An arginine on a strand of deoxycytidylate deaminase stands out in the site this nanobody addresses: in the starting design, two acidic side chains from CDR2 pair with it at once. Nearby, a proline leads into a short helix bearing a lysine and a leucine.

Target sequence: MLSQTYMQIAYLIAKNSKCVSWKVGALIEKDGRIISTGFNGTPAGQVNCSCHAHKSGWLDDDGKMIPEKRPEHSAWSQKNEIHAELNAILFAARNGVSIEGASMWCTASPCPDCAKAIANSGIKHLYYCDTYDRNGGRDWADILDKADITVTRIPKALLTDLKGIDNG

Starting nanobody (VHH): ELQLVESGGGLVQAGGSLTVSCAASGDLDDSYILGWSRQAPGKERELVAEIDSSGGTWYADTVKGRFTISRDNAKNTLYLQMNSLKPEDTAMYYCAATQYEGFRPLEEHWGQGTQVTVSG

In silico complex, binder last:
Amino acid sequence: MLSQTYMQIAYLIAKNSKCVSWKVGALIEKDGRIISTGFNGTPAGQVNCSCHAHKSGWLDDDGKMIPEKRPEHSAWSQKNEIHAELNAILFAARNGVSIEGASMWCTASPCPDCAKAIANSGIKHLYYCDTYDRNGGRDWADILDKADITVTRIPKALLTDLKGIDNG
Amino acid sequence: ELQLVESGGGLVQAGGSLTVSCAASGDLDDSYILGWSRQAPGKERELVAEIDSSGGTWYADTVKGRFTISRDNAKNTLYLQMNSLKPEDTAMYYCAATQYEGFRPLEEHWGQGTQVTVSG
């Protein structure tokens, strides 16, 4: 299966996210088979981001984040949401599926905390597309390099089945 | 306006090496994805290599292990080191800087190209 096919699947998974800011999708692949998936969101059974943002008055009439409310959303998200990468790892763990030697396909580069989780998970290769970070360093890449995890970027130009699809 | 100028193309024998360069003039910020594409006579332009602002790279399967993309932010210059060149690498090589909104190119800047010819 082509590398761009897995990344495009990860972007479709990201569409399930209820986050009002970033929608991130991840999958774990081993021997050509998708063995786990994840997207960012709150733990099962808890109020999702879009519902909480609506109740909190953080959204305008078009359902978009009011800029002055963005810091409140960010603080809430850090406390209440789980990243796509970690959800994919935990789903495999919950189901007793080994991810040793597997590859992860994530729509965005991981934050440093997720990079630490990936580094210790048995994953050997990370594929990403978007650079999550307009405001961070390369700490996540250094963490993965020190763990001997190969990192490959997938160009957006290869994601031809997603043209016209908004990733936000 | 951001402008890109390629240089370093030429004639080289099969098995040889060549480095092509792309000098940027204007504001090249970290929102641009930088890359090299090539077009051989009678073929479609193909993406050869890309590099993002974090240093993440990608290579087409046809060049993987032989070509290396790099950037020098102090000089605003993109490089493509080409080793173990084959006659099928003969093409016009173009550098590009692209900003995306979602999956749609928002801005796309291309150089004029530099010819690489591999003989023998």
């Amino acid at each position: 299966m082509l590398s761009q096919t897995y990344m495009q699947i990860a972007y479709l998974i990201a569409k399930n996210s209820k986050c009002v800011s970033w929608k991130v999708g991840a999958l774990i692949e081993k021997d050509g088979r998708i063995i786990s998936t994840g997207f960012n969101g709150t733990p099962a059974g808890q109020v999702n981001c879009s519902c909480h943002a609506h109740k909190s008055g953080w959204l305008d009439d078009d359902g978009k984040m009011i800029p002055e409310k963005r810091p409140e959303h960010s603080a809430w998200s850090q406390k209440n949401e789980i990243h796509a990468e970690l959800n994919a790892i935990l789903f495999a763990a919950r189901n007793g599926v080994s991810i040793e030697g597997a590859s992860m396909w994530c729509t965005a580069s991981p934050c440093p905390d997720c990079a630490k989780a990936i580094a210790n998970s048995g994953i050997k290769h990370l594929y990403y597309c978007d650079t999550y970070d307009r405001n961070g360093g390369r700490d996540w890449a250094d963490i993965l390099d020190k763990a001997d995890i190969t990192v490959t970027r997938i160009p957006k130009a290869l994601l031809t089945d997603l043209k016209g699809i908004d990733n936000g | 306006e951001l402008q890109l100028v390629e240089s370093g193309g030429g004639l080289v024998q099969a098995g040889g090496s060549l480095t092509v360069s792309c000098a940027a003039s204007g504001d090249l910020d970290d929102s641009y994805i930088l890359g090299w594409s090539r077009q051989a006579p009678g073929k479609e332009r193909e993406l050869v290599a890309e590099i993002d602002s974090s240093g993440g790279t990608w290579y087409a399967d046809t060049v993987k292990g032989r070509f290396t993309i790099s950037r020098d932010n102090a000089k605003n210059t993109l490089y493509l080191q080409m080793n173990s060149l084959k006659p099928e690498d003969t093409a016009m090589y173009y550098c590009a800087a692209t900003q995306y909104e979602g999956f749609r190119p928002l801005e796309e800047h291309w150089g004029q190209g530099t010819q690489v010819t591999v003989s023998g």

Every statement about binding here is drawn from predicted structures, and nothing has been measured. Residues are numbered sequentially along each chain, without an antibody numbering scheme.

The arginine is target R153, and its partners are binder E50 and D52. Binder W58 lies against target P155 and L158. In CDR3, Y100 rests on target K156, while F103 reaches a patch that includes target Y11 and L159. Each trial mutates the baseline, the best design up to that point.

## Trial 1: positions 52, 53 and 57

Three CDR2 mutations, D to N at position 52, S to Q at position 53 and T to Y at position 57, are together predicted to weaken binding severely. In the baseline, D52 forms a salt bridge with target R153 and hydrogen bonds with target Y128 and T131. Binder S53 and T57 make backbone hydrogen bonds to target R138 and R153, respectively.

The variant cannot be placed reliably, so its contacts are unknown. Removing the charge beside R153 is a plausible cause, though the two larger side chains may contribute. The baseline stands.

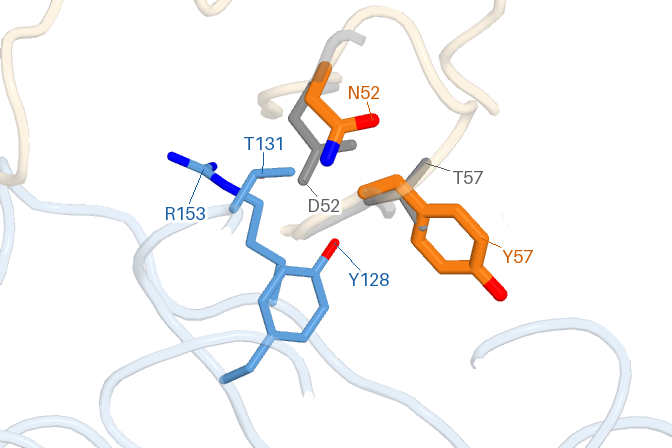
D to N at position 52 and T to Y at position 57, laid onto the earlier pose, with old side chains gray, new ones orange, and target Y128, T131 and R153 blue. The close-ups each come from a single predicted structure, whose polar contacts are dashed; only those that persist from model to model count as bonds in the text.

## Trial 2: position 57

Changing T to I at position 57 leaves computed binding about the same. The backbone hydrogen bond from T57 to target R153 disappears, and I57 only grazes the arginine. Binder I33 also leaves R153, and binder D52 loses its bond to target Y128. However, binder G56 gains a backbone hydrogen bond to R153, which may offset those losses. The mutation is not adopted here.

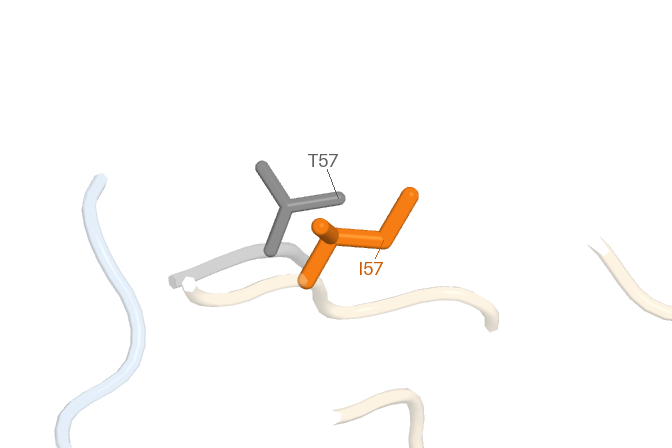
T to I at position 57, with no target residue near enough to be drawn.

## Trial 3: positions 54, 57 and 105

With S to G at position 54, T to I at position 57 and P to V at position 105, the design ranks higher. Binder G54 gives up the serine's hydrogen bond to target Y128 but keeps the backbone bond to target R138. I57 again only skims target R153, and binder I33 and D52 lose the same contacts as in trial 2. Position 105, in CDR3, has no lasting contact with the target before or after.

The contacts do not explain the gain. Since I57 alone is neutral, added backbone freedom from gaining glycine or losing proline may help, but neither is tested separately. All three mutations enter the baseline.

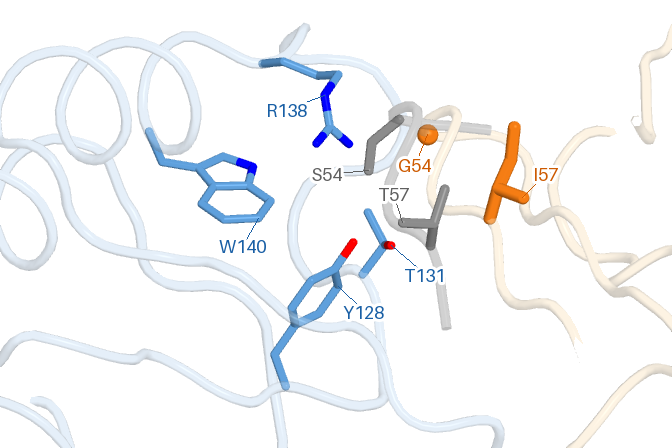
S to G at position 54 and T to I at position 57, with target Y128, T131, R138 and W140.

## Trial 4: position 100

Y to D at position 100 is predicted to impair binding. The tyrosine in CDR3 lies against target K156, whereas the short aspartate hardly reaches it. Elsewhere, binder G54 loses its bond to target R138, and binder D52 gains one to the backbone of target T131.

An acid near a lysine looks attractive, but no salt bridge appears. Lysine also has a long hydrocarbon stem, and covering it probably matters more here than matching its charge. Y100 stays.

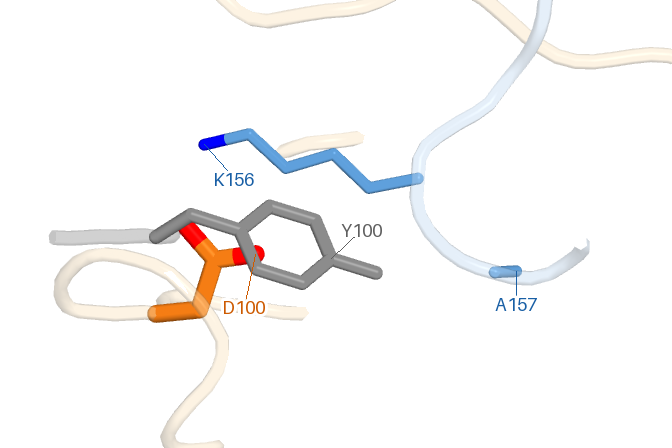
Y to D at position 100, beside target K156 and A157.

## Trial 5: position 58

Computed binding goes down sharply with W to L at position 58. The baseline's CDR2 tryptophan covers target P155 and L158, and the variant has no dependable placement. Leucine is still hydrophobic, but it probably cannot replace the broad, flat face that an indole offers a proline ring. The baseline keeps W58.

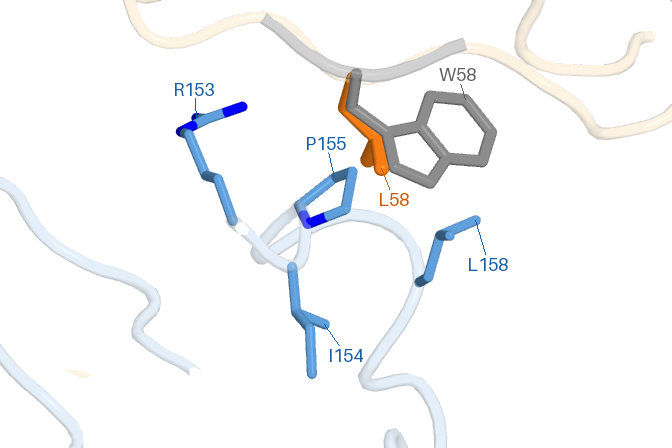
W to L at position 58, laid onto the earlier pose, with target R153, I154, P155 and L158.

## Trial 6: positions 50, 52 and 100

This trial combines E to R at position 50, D to I at position 52 and Y to V at position 100, and it ranks far lower. The mutations remove both acids that pair with target R153, the side chain that hydrogen-bonds to target T131, and the ring on target K156.

No trustworthy complex emerges. Placing a positive charge near R153 while removing its negative partners is a likely cause, although the three effects cannot be separated. None is kept.

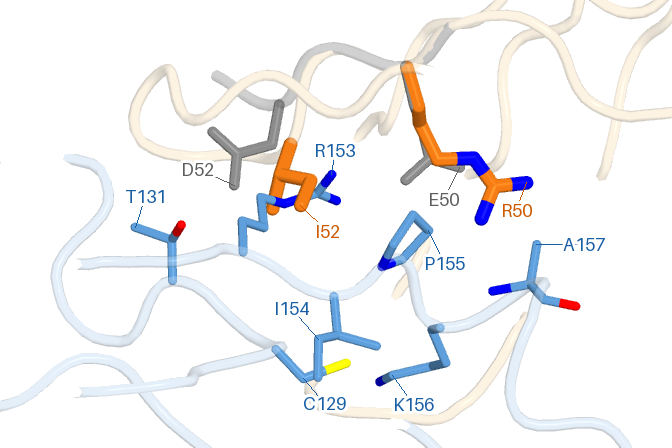
E to R at position 50 and D to I at position 52, laid onto the earlier pose, with target residues including T131, R153, P155 and K156.

## Trial 7: position 58

W to E at position 58 is predicted to be very harmful. The ring covering target P155 and L158 is gone, and the nanobody's position becomes uncertain. Although target R153 is nearby, the surface this residue covers is nonpolar, and a carboxylate would presumably gain little there in exchange for shedding water. The baseline is unchanged.

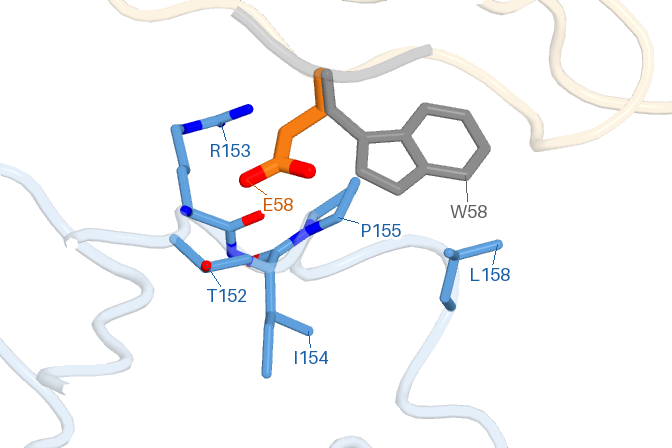
W to E at position 58, laid onto the earlier pose, near target R153, P155 and L158.

## Trial 8: position 100

The design with Y to Q at position 100 ranks lower. Q100 contacts target K156 and T160, and the nanobody shifts. Binder I33 now meets K156, framework residue L47 meets target A157, and binder E50 hydrogen-bonds to the K156 backbone.

Against these gains, two backbone hydrogen bonds are lost: binder G54 to target R138, and binder G102 to K156. A flexible glutamine may brace CDR3 against the lysine less well than a ring does. The mutation is dropped.

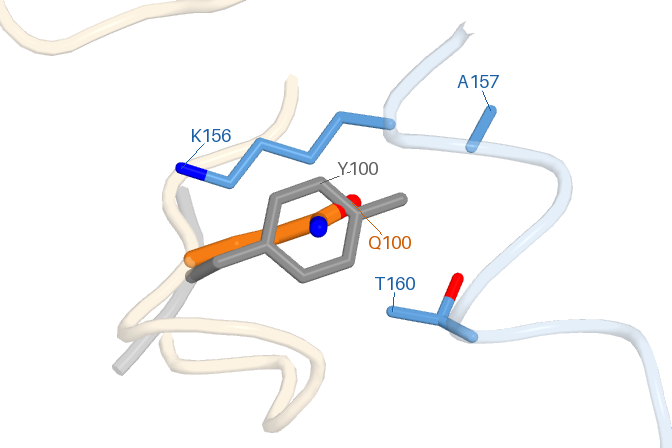
Y to Q at position 100, with the old binder laid onto the new pose beside target K156, A157 and T160.

## Trial 9: position 52

D to Q at position 52 is predicted to weaken binding greatly. The aspartate links target T131 and R153 through a hydrogen bond and a salt bridge, while the variant yields no reliable arrangement. Glutamine can still form hydrogen bonds, but it is neutral and longer, so charge, reach or both appear to matter. Losing D52 could therefore be enough to account for trials 1 and 6. It remains in the baseline.

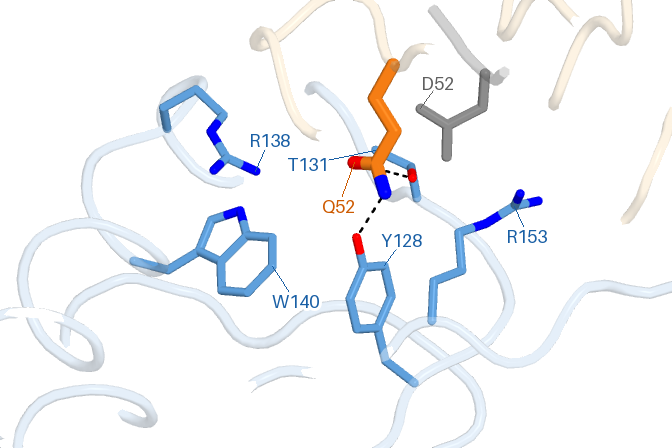
D to Q at position 52, with target Y128, T131, R138, W140 and R153.

## Trial 10: position 100

Computed binding goes up with Y to H at position 100. H100 stays against target K156, and the nanobody shifts, gaining the same contacts through I33, L47 and E50 as in trial 8. Binder G54 again loses its bond to target R138, but this time the backbone bond from binder G102 to K156 survives.

A compact ring may allow the closer fit around target K156 and A157 while still supporting CDR3. That reading fits both rings outranking aspartate and glutamine. H100 joins the baseline.

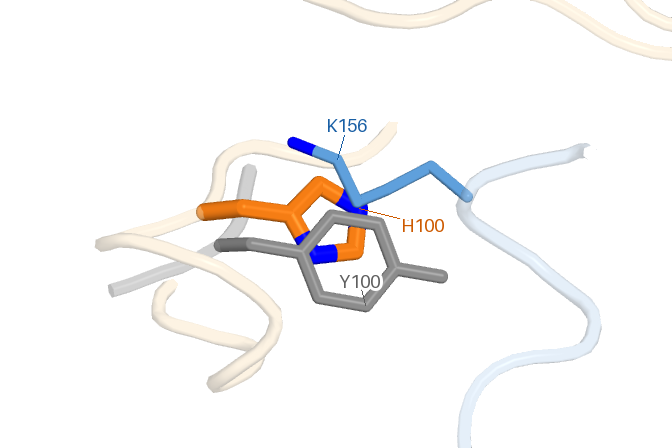
Y to H at position 100, with the old binder laid onto the new pose next to target K156.

## Trial 11: position 54

G to Y at position 54 ranks far lower. The glycine only brushes target T131 and D133. Tyrosine lies against target T131, R138 and W140, hydrogen-bonds to D133 and restores the backbone bond to R138.

The nanobody also moves: I33 trades target K156 for R153, D52 regains target Y128, and L47 leaves target A157 and L158. The richer local contacts seem to cost a more valuable fit along the short helix. G54 is retained.

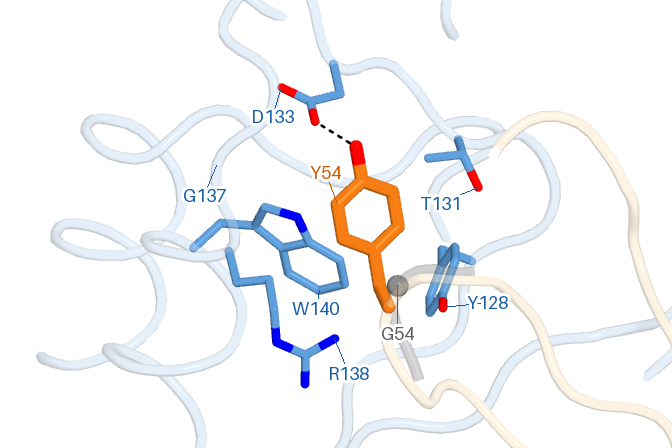
G to Y at position 54, with the old binder laid onto the new pose, among target residues including T131, D133, R138 and W140.

## Trial 12: positions 30, 54 and 58

Together, D to S at position 30, G to S at position 54 and W to Y at position 58 are predicted to impair binding heavily. Position 30, in CDR1, makes no persistent contact either way. S54 recovers hydrogen bonds to target Y128 and R138, and Y58 still covers target P155 and L158.

The pose changes much as in trial 11: binder I33 moves from target K156 to R153, and binder L47 leaves target A157. Binder E50 also loses the K156 backbone, though binder F103 gains contact with that lysine. The resemblance suggests that a side chain at 54 disturbs the fit, but the other mutations may share the blame. The baseline holds.

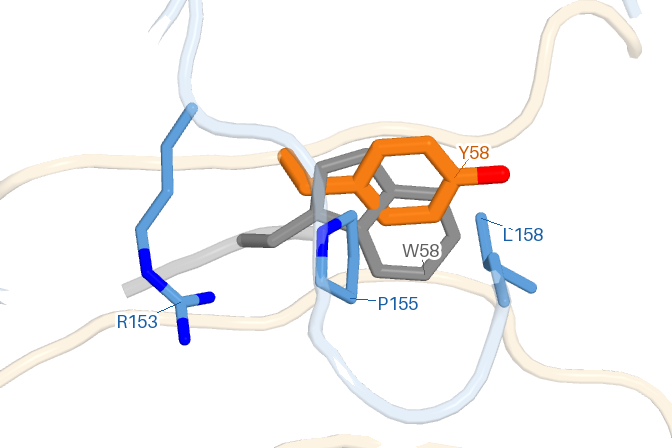
W to Y at position 58, with target R153, P155 and L158.

## Trial 13: position 103

F to L at position 103 is predicted to strengthen binding. In the baseline, this CDR3 phenylalanine touches target Q8, Y11, L159, T160 and D161. Leucine gives up T160, keeps the others and adds target K156. A smaller, branched hydrophobic side chain may settle more easily between the helix carrying Y11 and the stretch following K156. L103 is carried forward.

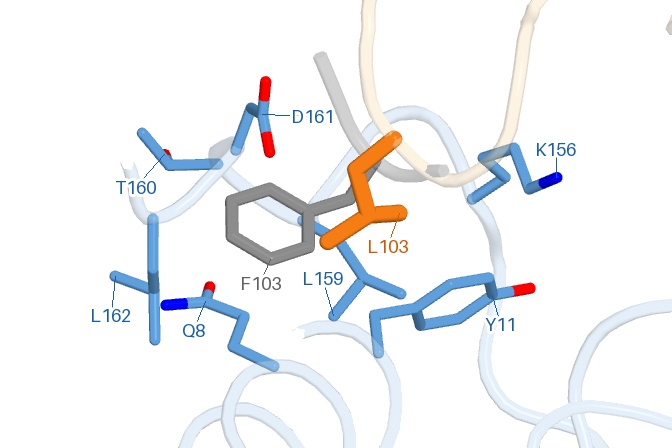
F to L at position 103, among target residues including Q8, Y11, K156, L159, T160 and D161.

## Trial 14: position 58

With W to V at position 58, computed binding goes down steeply. Valine touches target R153 and P155 but no longer reaches target L158, and a new salt bridge between binder E108 and target K163 does not make up the difference. As with leucine, hydrophobicity alone seems insufficient without the indole's breadth. W58 stays.

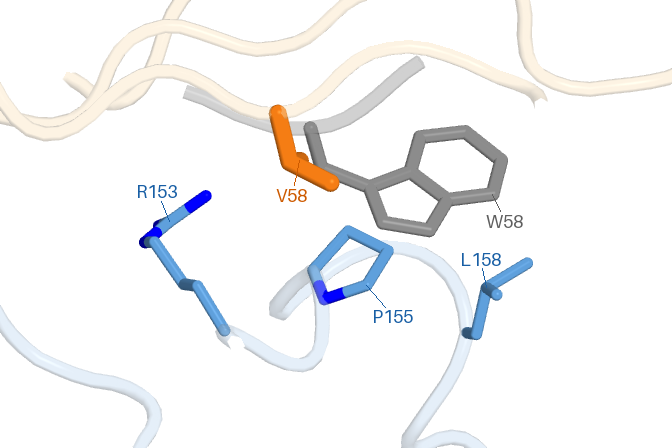
W to V at position 58, beside target R153, P155 and L158.

## Trial 15: positions 33, 57 and 103

The combination of I to V at position 33, I to L at position 57 and L to K at position 103 ranks far lower. In the baseline, I33 of CDR1 leans on target K156, I57 has only a glancing contact with target R153, and L103 occupies the patch around target Y11 and L159.

The variant has no credible pose to inspect. Putting a positive charge into a partly nonpolar patch beside K156 is a likely problem, but shortening I33 or reshaping I57 could also matter. None is adopted.

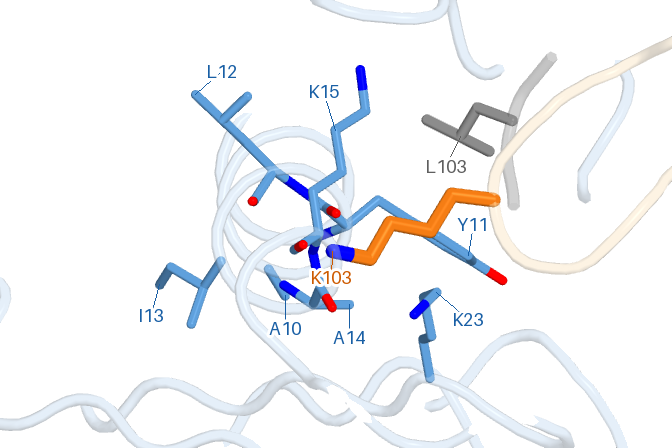
L to K at position 103, laid onto the earlier pose, with target residues including Y11, L12, K15 and K23.

## The resulting design

The best design comes from trial 13. It differs from the start by S to G at position 54, T to I at position 57, Y to H at position 100, F to L at position 103 and P to V at position 105. It ranks far higher than the starting nanobody, and its interface is predicted with confidence.

Final sequence: ELQLVESGGGLVQAGGSLTVSCAASGDLDDSYILGWSRQAPGKERELVAEIDSGGGIWYADTVKGRFTISRDNAKNTLYLQMNSLKPEDTAMYYCAATQHEGLRVLEEHWGQGTQVTVSG

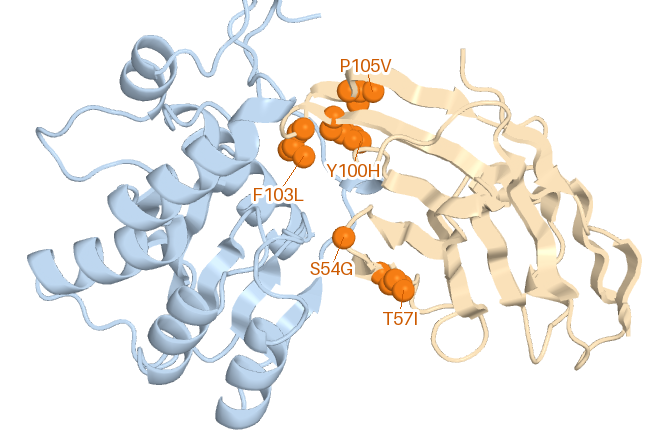
The whole final complex, with the target pale blue, the binder pale orange and side chains that differ from the start as orange spheres.

## What the predictions favor

The predictions favor acids at binder positions 50 and 52, both paired with target R153. The case is firmest for the short aspartate at 52, which also hydrogen-bonds to target T131. E50 bonds to the backbone of target K156 and A157 as well, but is never mutated alone. Position 58 favors tryptophan across target P155 and L158: leucine, valine and glutamate all rank far lower, as does the one combination containing tyrosine.

Around target K156, the preferred arrangement is a compact ring at binder position 100, a backbone hydrogen bond from G102 and nonpolar contact from I33, with L47 against the same short helix. Leucine is the best of the residues tried at 103, facing target Y11 and L159. Glycine is favored at 54, while I57 and V105 have no demonstrated benefit of their own.

The predictions argue against neutralizing the partners of R153, shrinking W58, putting charges on the nonpolar contacts or adding bulk at 54. Extra local contacts appear to be a poor trade when they draw the binder away from target K156, A157 and L158.